# Mutations in an antibody Fv designed against a KOW domain-containing protein

The target is a bacterial KOW domain-containing protein.

Target sequence: MFKPGALIKMTKGYRGIKGVVVERTESHFELYILKLDNGLNLIAGPSAFIPLKKEGLQKVHSGINRRKSNGCSG

Starting Fv, numbered sequentially along each chain: VH: EVQLQQSGAELVRAGSSVKMSCKASGYTNTIAPINWVKQRPGQGLEWIGYIQPHDGETKYNEKFKGKTTLTVDKSSSTAYMQLRSLTSEDSAVYFCARVLPGSKHLSLAYWGQGTTLTVSS VL: DIQMTQTTSSLSASLGDRVTISCRASQDISNNLNWYQQKPDGTVKLLIYYASRLQSGVPSRFSGSGSGTDYSLTISNLEQEDIATYFCQQYYYAPLTFGGGTKLEIK

This is the structural model for those sequences.
Amino acid sequence: MFKPGALIKMTKGYRGIKGVVVERTESHFELYILKLDNGLNLIAGPSAFIPLKKEGLQKVHSGINRRKSNGCSG
Amino acid sequence: EVQLQQSGAELVRAGSSVKMSCKASGYTNTIAPINWVKQRPGQGLEWIGYIQPHDGETKYNEKFKGKTTLTVDKSSSTAYMQLRSLTSEDSAVYFCARVLPGSKHLSLAYWGQGTTLTVSS
Amino acid sequence: DIQMTQTTSSLSASLGDRVTISCRASQDISNNLNWYQQKPDGTVKLLIYYASRLQSGVPSRFSGSGSGTDYSLTISNLEQEDIATYFCQQYYYAPLTFGGGTKLEIK
């Protein structure tokens, strides 16, 4: 369950690349439009990425709440 | 822009398997699911399923589970569909189609030209 | 599964005519509906998405309307290249399903 603007890190298919959730697709499929920091735009399911905690992690690399992840198991 | 080029027509015997391809070409920094669609005369269009190119995750129409396997080779930008245990019911044109990238709508914006499969007894 | 019904399987019209092709869903699909054109050579093109939004590059004589379970494609000022079969398709729930198609001929 990701909202627009949520910061994420890929765990499948571009493992380790960070990005942002642009929005969820319109249908009842749980797919998300992601904009990755490497310039790719990607439609992905929630099993392919995890949340990065908190606003303020953008480019600053604070590390705060790193132990917290989306409820989806990797 | 993006084009989907499908492999050529196939004539195969019942009971065998076939694997057809769908190669994406053209420049793109967008990645979106590749869908497969079956068209038989008189049956219209049937959605087979899709595959996500970045991680290979699939979603199948239950009707085609067990009949089909979708795979992708990311390095060559090629999606594949294998059909097994072929019968005359599998004779059809098979399309690949790409979801409109960057859109929240699951709309099939780019279609390949189709691959005709004829299954002979 | 959501059943999509196009009750008119074929339709004849004259150049310059306005035609409307209907599509009905077996349940509310909240405008999650696409329209496709398949030319006689087999090529398929997206015309309309989200019930009423025109895909880039599609002539403005094509329009879509409707809501809930009832949807329509309208083609104004018919041209020779509009000879095709037109399919609706819902994307609200899996499996994605198509209407049976409406074949349009110019007389």

All structures described here, and all effects on binding, are computational estimates rather than measurements.

## VH K104R

Applied to this binder, VH K104R is predicted to be neutral for binding. The original CDR-H3 lysine lies against target E23, T25 and E26, forming a salt bridge and a backbone hydrogen bond with E26. Arginine preserves these contacts and also pairs with E23. Either positive side chain appears to suit this acidic patch, and lysine is retained.

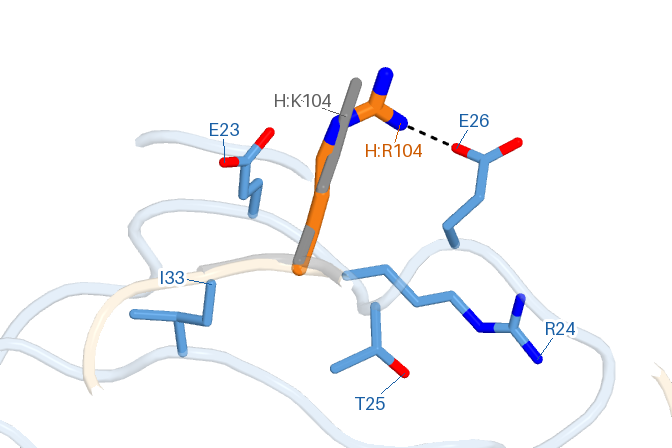
VH K104R beside target E23 to E26 and I33, with the old side chain in gray, the new one in orange and target residues in blue. These views use one predicted model apiece and draw its polar contacts as dashes; the text follows the consensus of the predictions, so the two can differ.

## VH N29L

For the VH N29L variant, predicted binding is on par with the parent sequence, the best design so far. Both residues at this CDR-H1 position form a backbone hydrogen bond with target strand residue N41, an interaction that needs no particular side chain. The mutation is not kept.

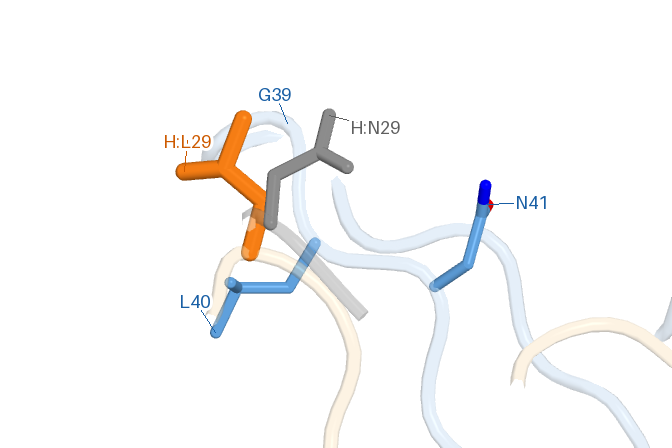
VH N29L near target G39, L40 and N41.

## VL Y50R

If VL Y50R is made, binding is expected to be comparable. The CDR-L2 tyrosine only grazes target E26, whereas arginine forms a salt bridge with it. However, VH K104 loses its own salt bridge to E26, and VH H105 exchanges packing there for a hydrogen bond. The charge pairing seems merely to change partners, and tyrosine stays.

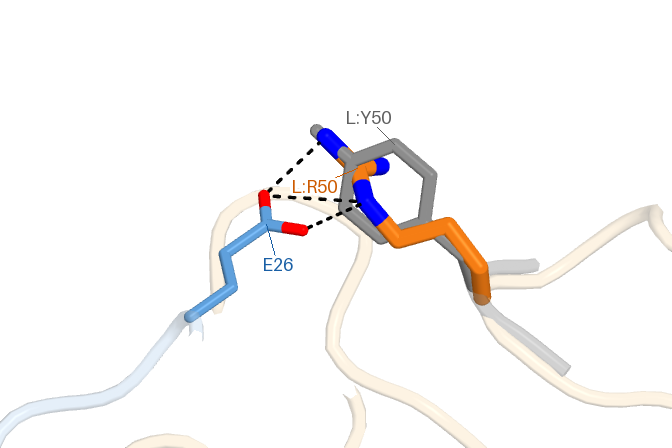
VL Y50R beside target E26.

## VH T30I, VH L100M and VL N32E

Together, VH T30I, VH L100M and VL N32E are predicted to be highly detrimental to binding. The original residues make only marginal contact with the target: VH T30 with N41, VH L100 with I43, and VL N32 with E26 and S27. The variant cannot be placed reliably on the target, so its contacts are unknown. Repulsion between the new glutamate and target E26 is possible, but no mutation is isolated. All three are discarded.

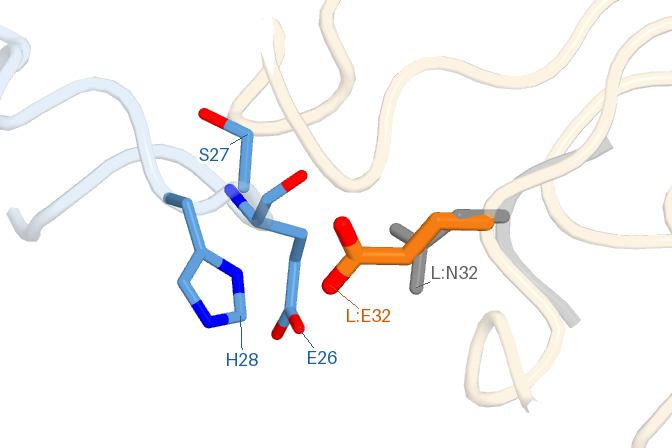
VL N32E with target E26, S27 and H28.

## VH T30I, VH A32V and VH P101F

For the variant combining VH T30I, A32V and P101F, the result is a predicted gain in binding. In CDR-H3, a proline with no stable target contact becomes a phenylalanine that rests against target I33, N41, L42 and I43. In CDR-H1, valine packs against target I43, which alanine scarcely reaches, while position 30 remains at the fringe of target N41. Better coverage of this largely hydrophobic strand surface plausibly explains the gain, although individual contributions are unresolved. This variant becomes the parent sequence.

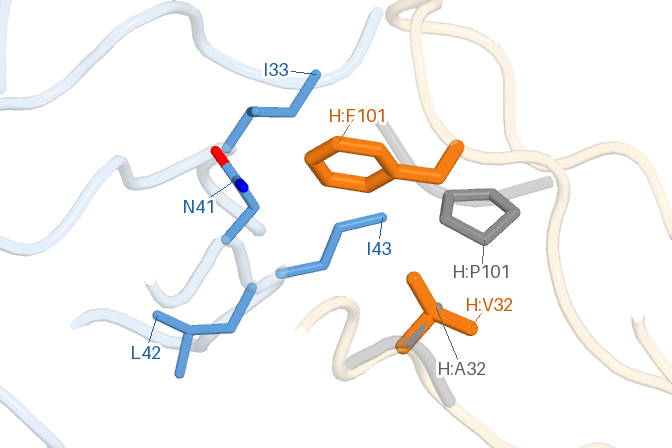
VH P101F and A32V with target I33, N41, L42 and I43.

## VH N29L, VH S103F and VH K104R

If VH N29L, S103F and K104R are made, binding is expected to be much poorer. VH L29 adds packing against target L40, VH R104 adds a salt bridge to target E23, and VL Y50 settles against target E26. VH position 103 only brushes target I33 with either side chain. These contacts do not explain the loss. The earlier neutrality of N29L and K104R casts suspicion on S103F, but the parent sequence has since changed. None is kept.

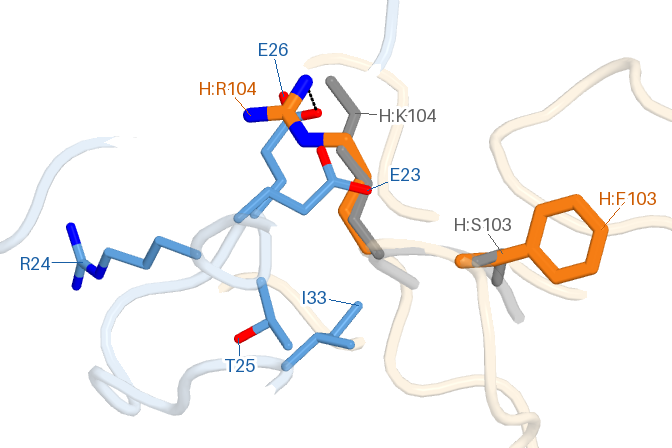
VH K104R and S103F near target E23 to E26 and I33.

## VH F101W

Applied to the parent sequence, VH F101W is predicted to be neutral for binding. Tryptophan covers the same target residues as phenylalanine: I33, N41, L42 and I43. The patch apparently accommodates either aromatic group without rewarding the larger one, and phenylalanine remains.

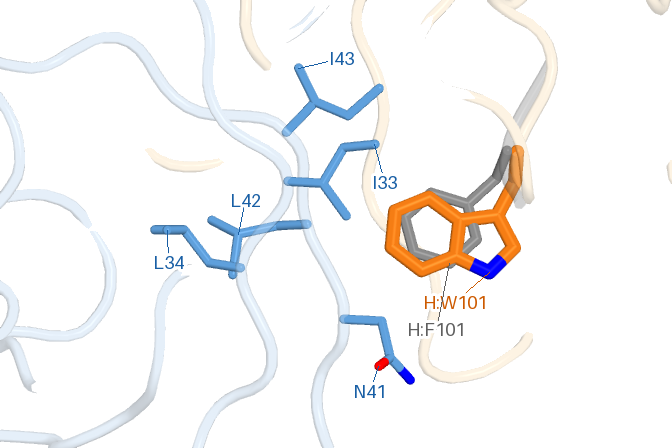
VH F101W with target I33, L34 and N41 to I43.

## VH L106A, VL Y50H and VL Y93R

For the variant carrying VH L106A, VL Y50H and VL Y93R, the result is a large predicted loss of binding. Shortening the CDR-H3 leucine removes its packing against target F29 and L31. VL H50, like the tyrosine, only grazes target E26, and VL R93 keeps contact with target H28 while adding a hydrogen bond. Packing is also lost between VH H105 and target E26, and between VL Y92 and target H28. Reduced hydrophobic contact around F29 is a plausible cause, though not an isolated one. The parent sequence stands.

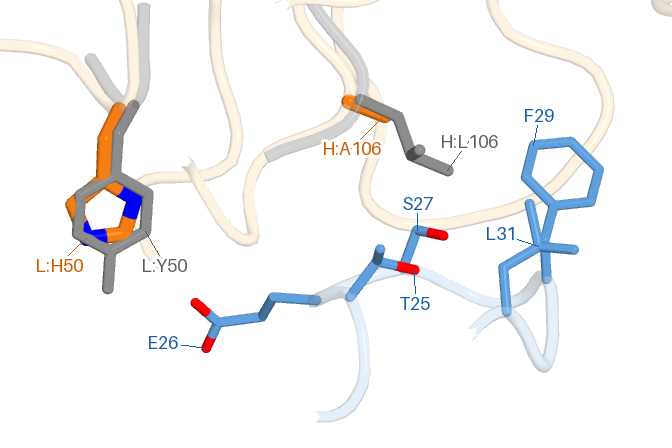
VH L106A and VL Y50H with target T25 to S27, F29 and L31.

## VH I30H, VL N32H and VL Y93L

If VH I30H, VL N32H and VL Y93L are made, binding is expected to be poorer. The histidines turn marginal contacts into packing, VH H30 against target N41 and VL H32 against target E26. VH N29 also gains a hydrogen bond to the target G39 backbone. VL L93 still meets target H28, but neighboring VL Y92 no longer packs there. That loss may outweigh the additions, and the variant is dropped.

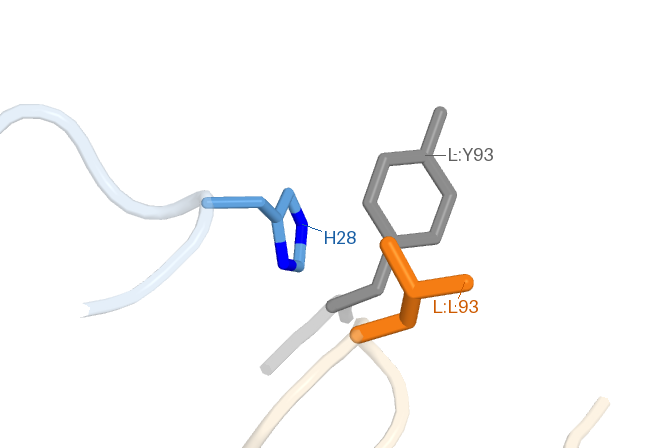
VL Y93L beside target H28.

## VL L96I

On its own, VL L96I is predicted to be beneficial for binding. Both isomers at this CDR-L3 position contact target F29, and elsewhere VL Y50 gains packing against target E26. Isoleucine branches closer to the backbone, which may improve the fit around the phenyl ring while preserving hydrophobicity. The mutation joins the parent sequence.

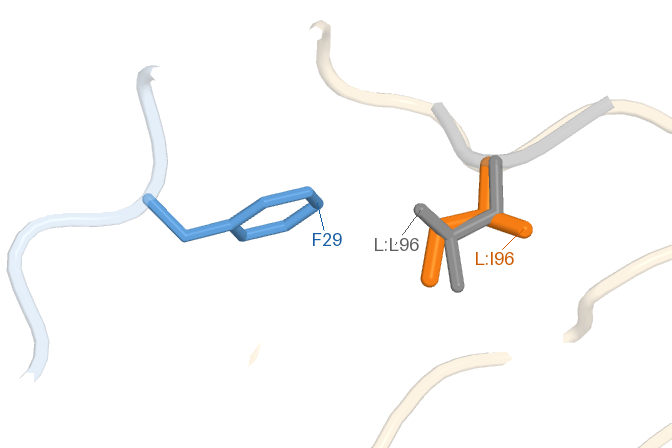
VL L96I beside target F29.

## VH N29Y, VH D55Y and VL Y91T

For the variant with VH N29Y, VH D55Y and VL Y91T, predicted binding falls far below that of the parent sequence. VH Y29 adds packing against target L40. In CDR-H2, VH Y55 keeps contact with target K12, reaches A44 and A48, and hydrogen bonds to the G45 backbone. Meanwhile, the VH Q52 hydrogen bond moves from target G45 to I43, and VH H54 trades target A44 for G13. VL T91 gives up a faint contact with target E26, against which VL Y92 now packs. The bulky Y55 may displace well-placed neighbors, although the other mutations could contribute. All are discarded.

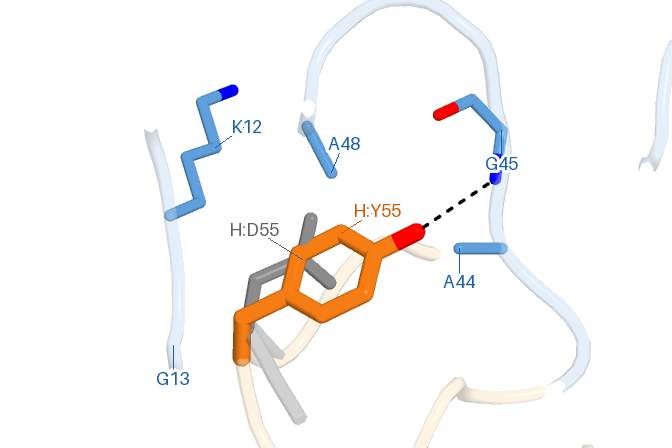
VH D55Y with target K12, G13, A44, G45 and A48.

## VH N29L in the updated parent sequence

If VH N29L is now made alone, binding is expected to be poorer. Leucine preserves the backbone hydrogen bond with target N41 and adds packing against L40, so the contacts offer no explanation. Its neutrality in the starting design suggests that the effect depends on the surrounding sequence. Asparagine is retained.

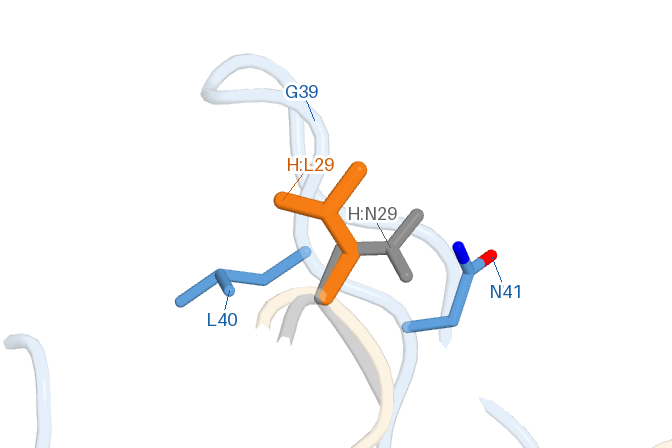
VH N29L with target G39, L40 and N41.

## VH I34M, VH L100G and VH S103H

Applied together, VH I34M, L100G and S103H are predicted to benefit binding. CDR-H1 position 34 has no persistent target contact before or after. In CDR-H3, G100 comes just within reach of target I43, and H103 adds a light contact with target E23 to the one serine makes with I33. Such small changes do not account for the gain, which may instead reflect loop shape or flexibility. All three mutations are carried forward.

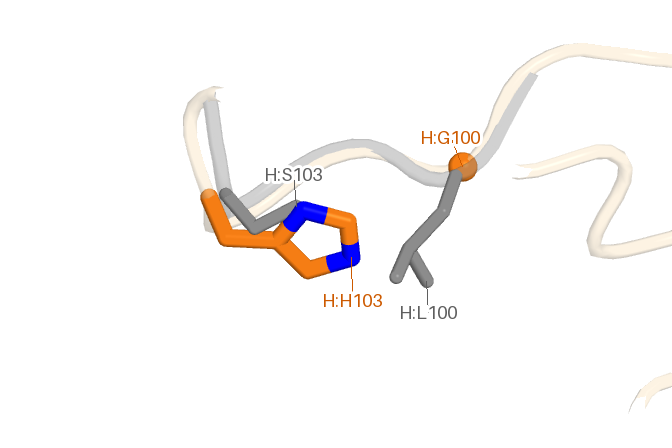
VH S103H and L100G, with no target residue near enough to be shown.

## VH V32I

For the VH V32I variant, the result is a predicted loss relative to the parent sequence. Both side chains pack against target I43, and the loss occurs despite a new salt bridge between VH E57 and target K12. The contacts reveal no cause, though the extra carbon may fit less comfortably. Valine stays.

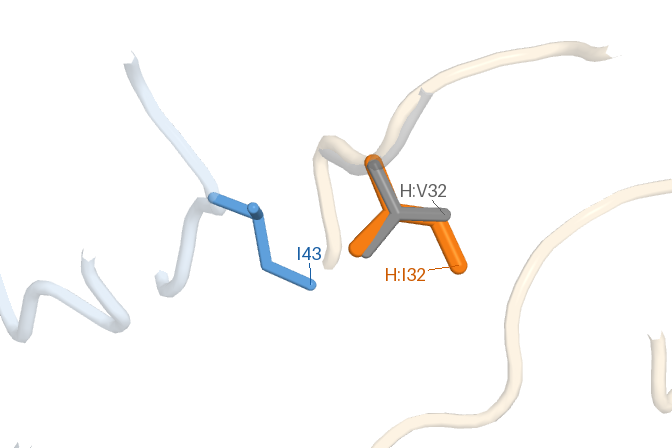
VH V32I beside target I43.

## VH I31L, VH E57P and VL N32Q

If VH I31L, VH E57P and VL N32Q are made, binding is expected to be weaker. VH L31 keeps the backbone hydrogen bonds to target N41 and I43 and extends its packing from L42 to Y14 and L40. VL Q32 makes firmer contact with target E26. In CDR-H2, however, proline removes the hydrogen bond from VH E57 to target S47 and restricts the backbone, which may offset the added contacts. The mutations are not tested separately, and none is kept.

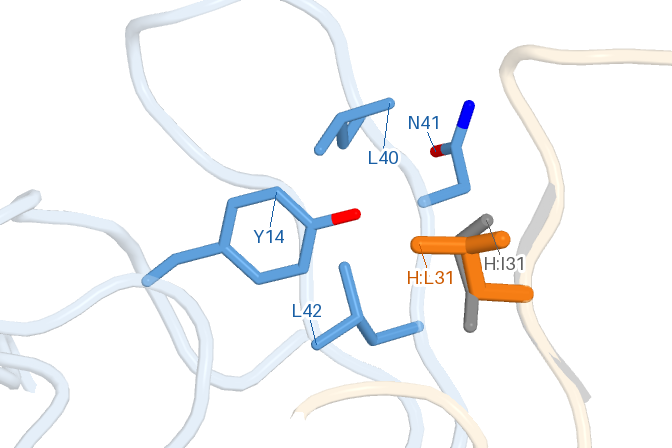
VH I31L with target Y14, L40, N41 and L42.

## VH E57M, VL Y92R and VL I96R

In combination, VH E57M, VL Y92R and VL I96R are predicted to be strongly detrimental to binding. Methionine loses the hydrogen bond to target S47. VL Y92 packs against target S27 and H28 and forms a backbone hydrogen bond with H28, whereas arginine only skims H28. VL R96 loses contact with target F29, consistent with a charged group suiting this hydrophobic site poorly. Each mutation removes an interaction, so any could contribute, and the parent sequence is retained.

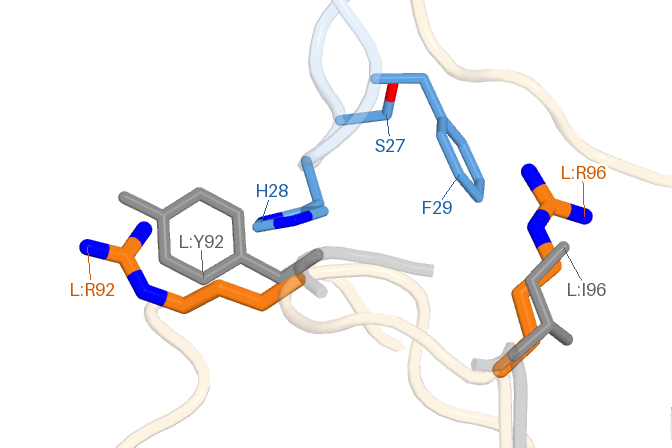
VL Y92R and I96R with target S27, H28 and F29.

## The resulting design

The best design carries VH T30I, A32V, I34M, L100G, P101F and S103H, together with VL L96I. It is predicted to bind far better than the starting Fv, and its interface is modelled with confidence.

Final sequence: VH: EVQLQQSGAELVRAGSSVKMSCKASGYTNIIVPMNWVKQRPGQGLEWIGYIQPHDGETKYNEKFKGKTTLTVDKSSSTAYMQLRSLTSEDSAVYFCARVGFGHKHLSLAYWGQGTTLTVSS VL: DIQMTQTTSSLSASLGDRVTISCRASQDISNNLNWYQQKPDGTVKLLIYYASRLQSGVPSRFSGSGSGTDYSLTISNLEQEDIATYFCQQYYYAPITFGGGTKLEIK

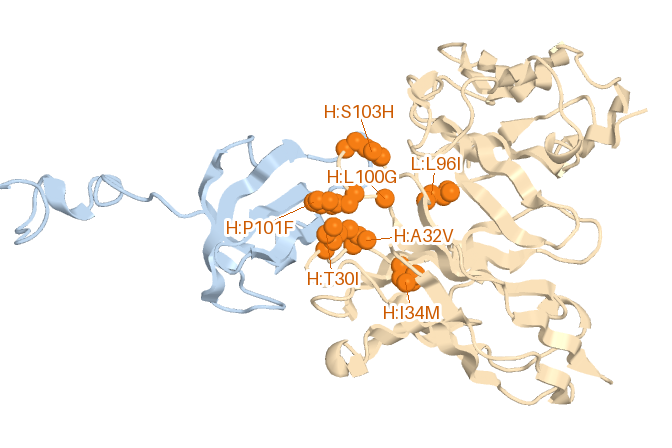
The final complex, with the target in pale blue, the binder in pale orange and side chains that differ from the start as orange spheres.

## What the predictions favor

The predictions favor hydrophobic coverage of two target surfaces. At the strand from L40 to I43 and nearby I33, VH N29 and I31 supply backbone hydrogen bonds, while VH V32, P33 and F101 provide packing. Valine is preferred to isoleucine at VH 32, and either phenylalanine or tryptophan serves at VH 101. Target F29 is surrounded by VH W47, Y50, K59 and L106 and by VL A94 and I96, with isoleucine preferred to leucine at VL 96. Beside this site, the tyrosines VL Y92 and Y93 cover target H28.

The favored polar contacts are a lysine or arginine at VH 104 facing target E23 and E26, and hydrogen bonds from VH Q52 and E57 to the target G45 backbone and S47, respectively.

The changes to avoid, inferred from combined variants, are shortening or charging the hydrophobic side chains around target F29, disturbing VL Y92, adding bulk at VH 55 and removing the VH E57 hydrogen bond. Larger hydrophobic residues at VH 29 show no advantage. Added contacts alone often fail to improve predicted binding, which appears to depend more on side chains that fit while preserving the interactions of their neighbors.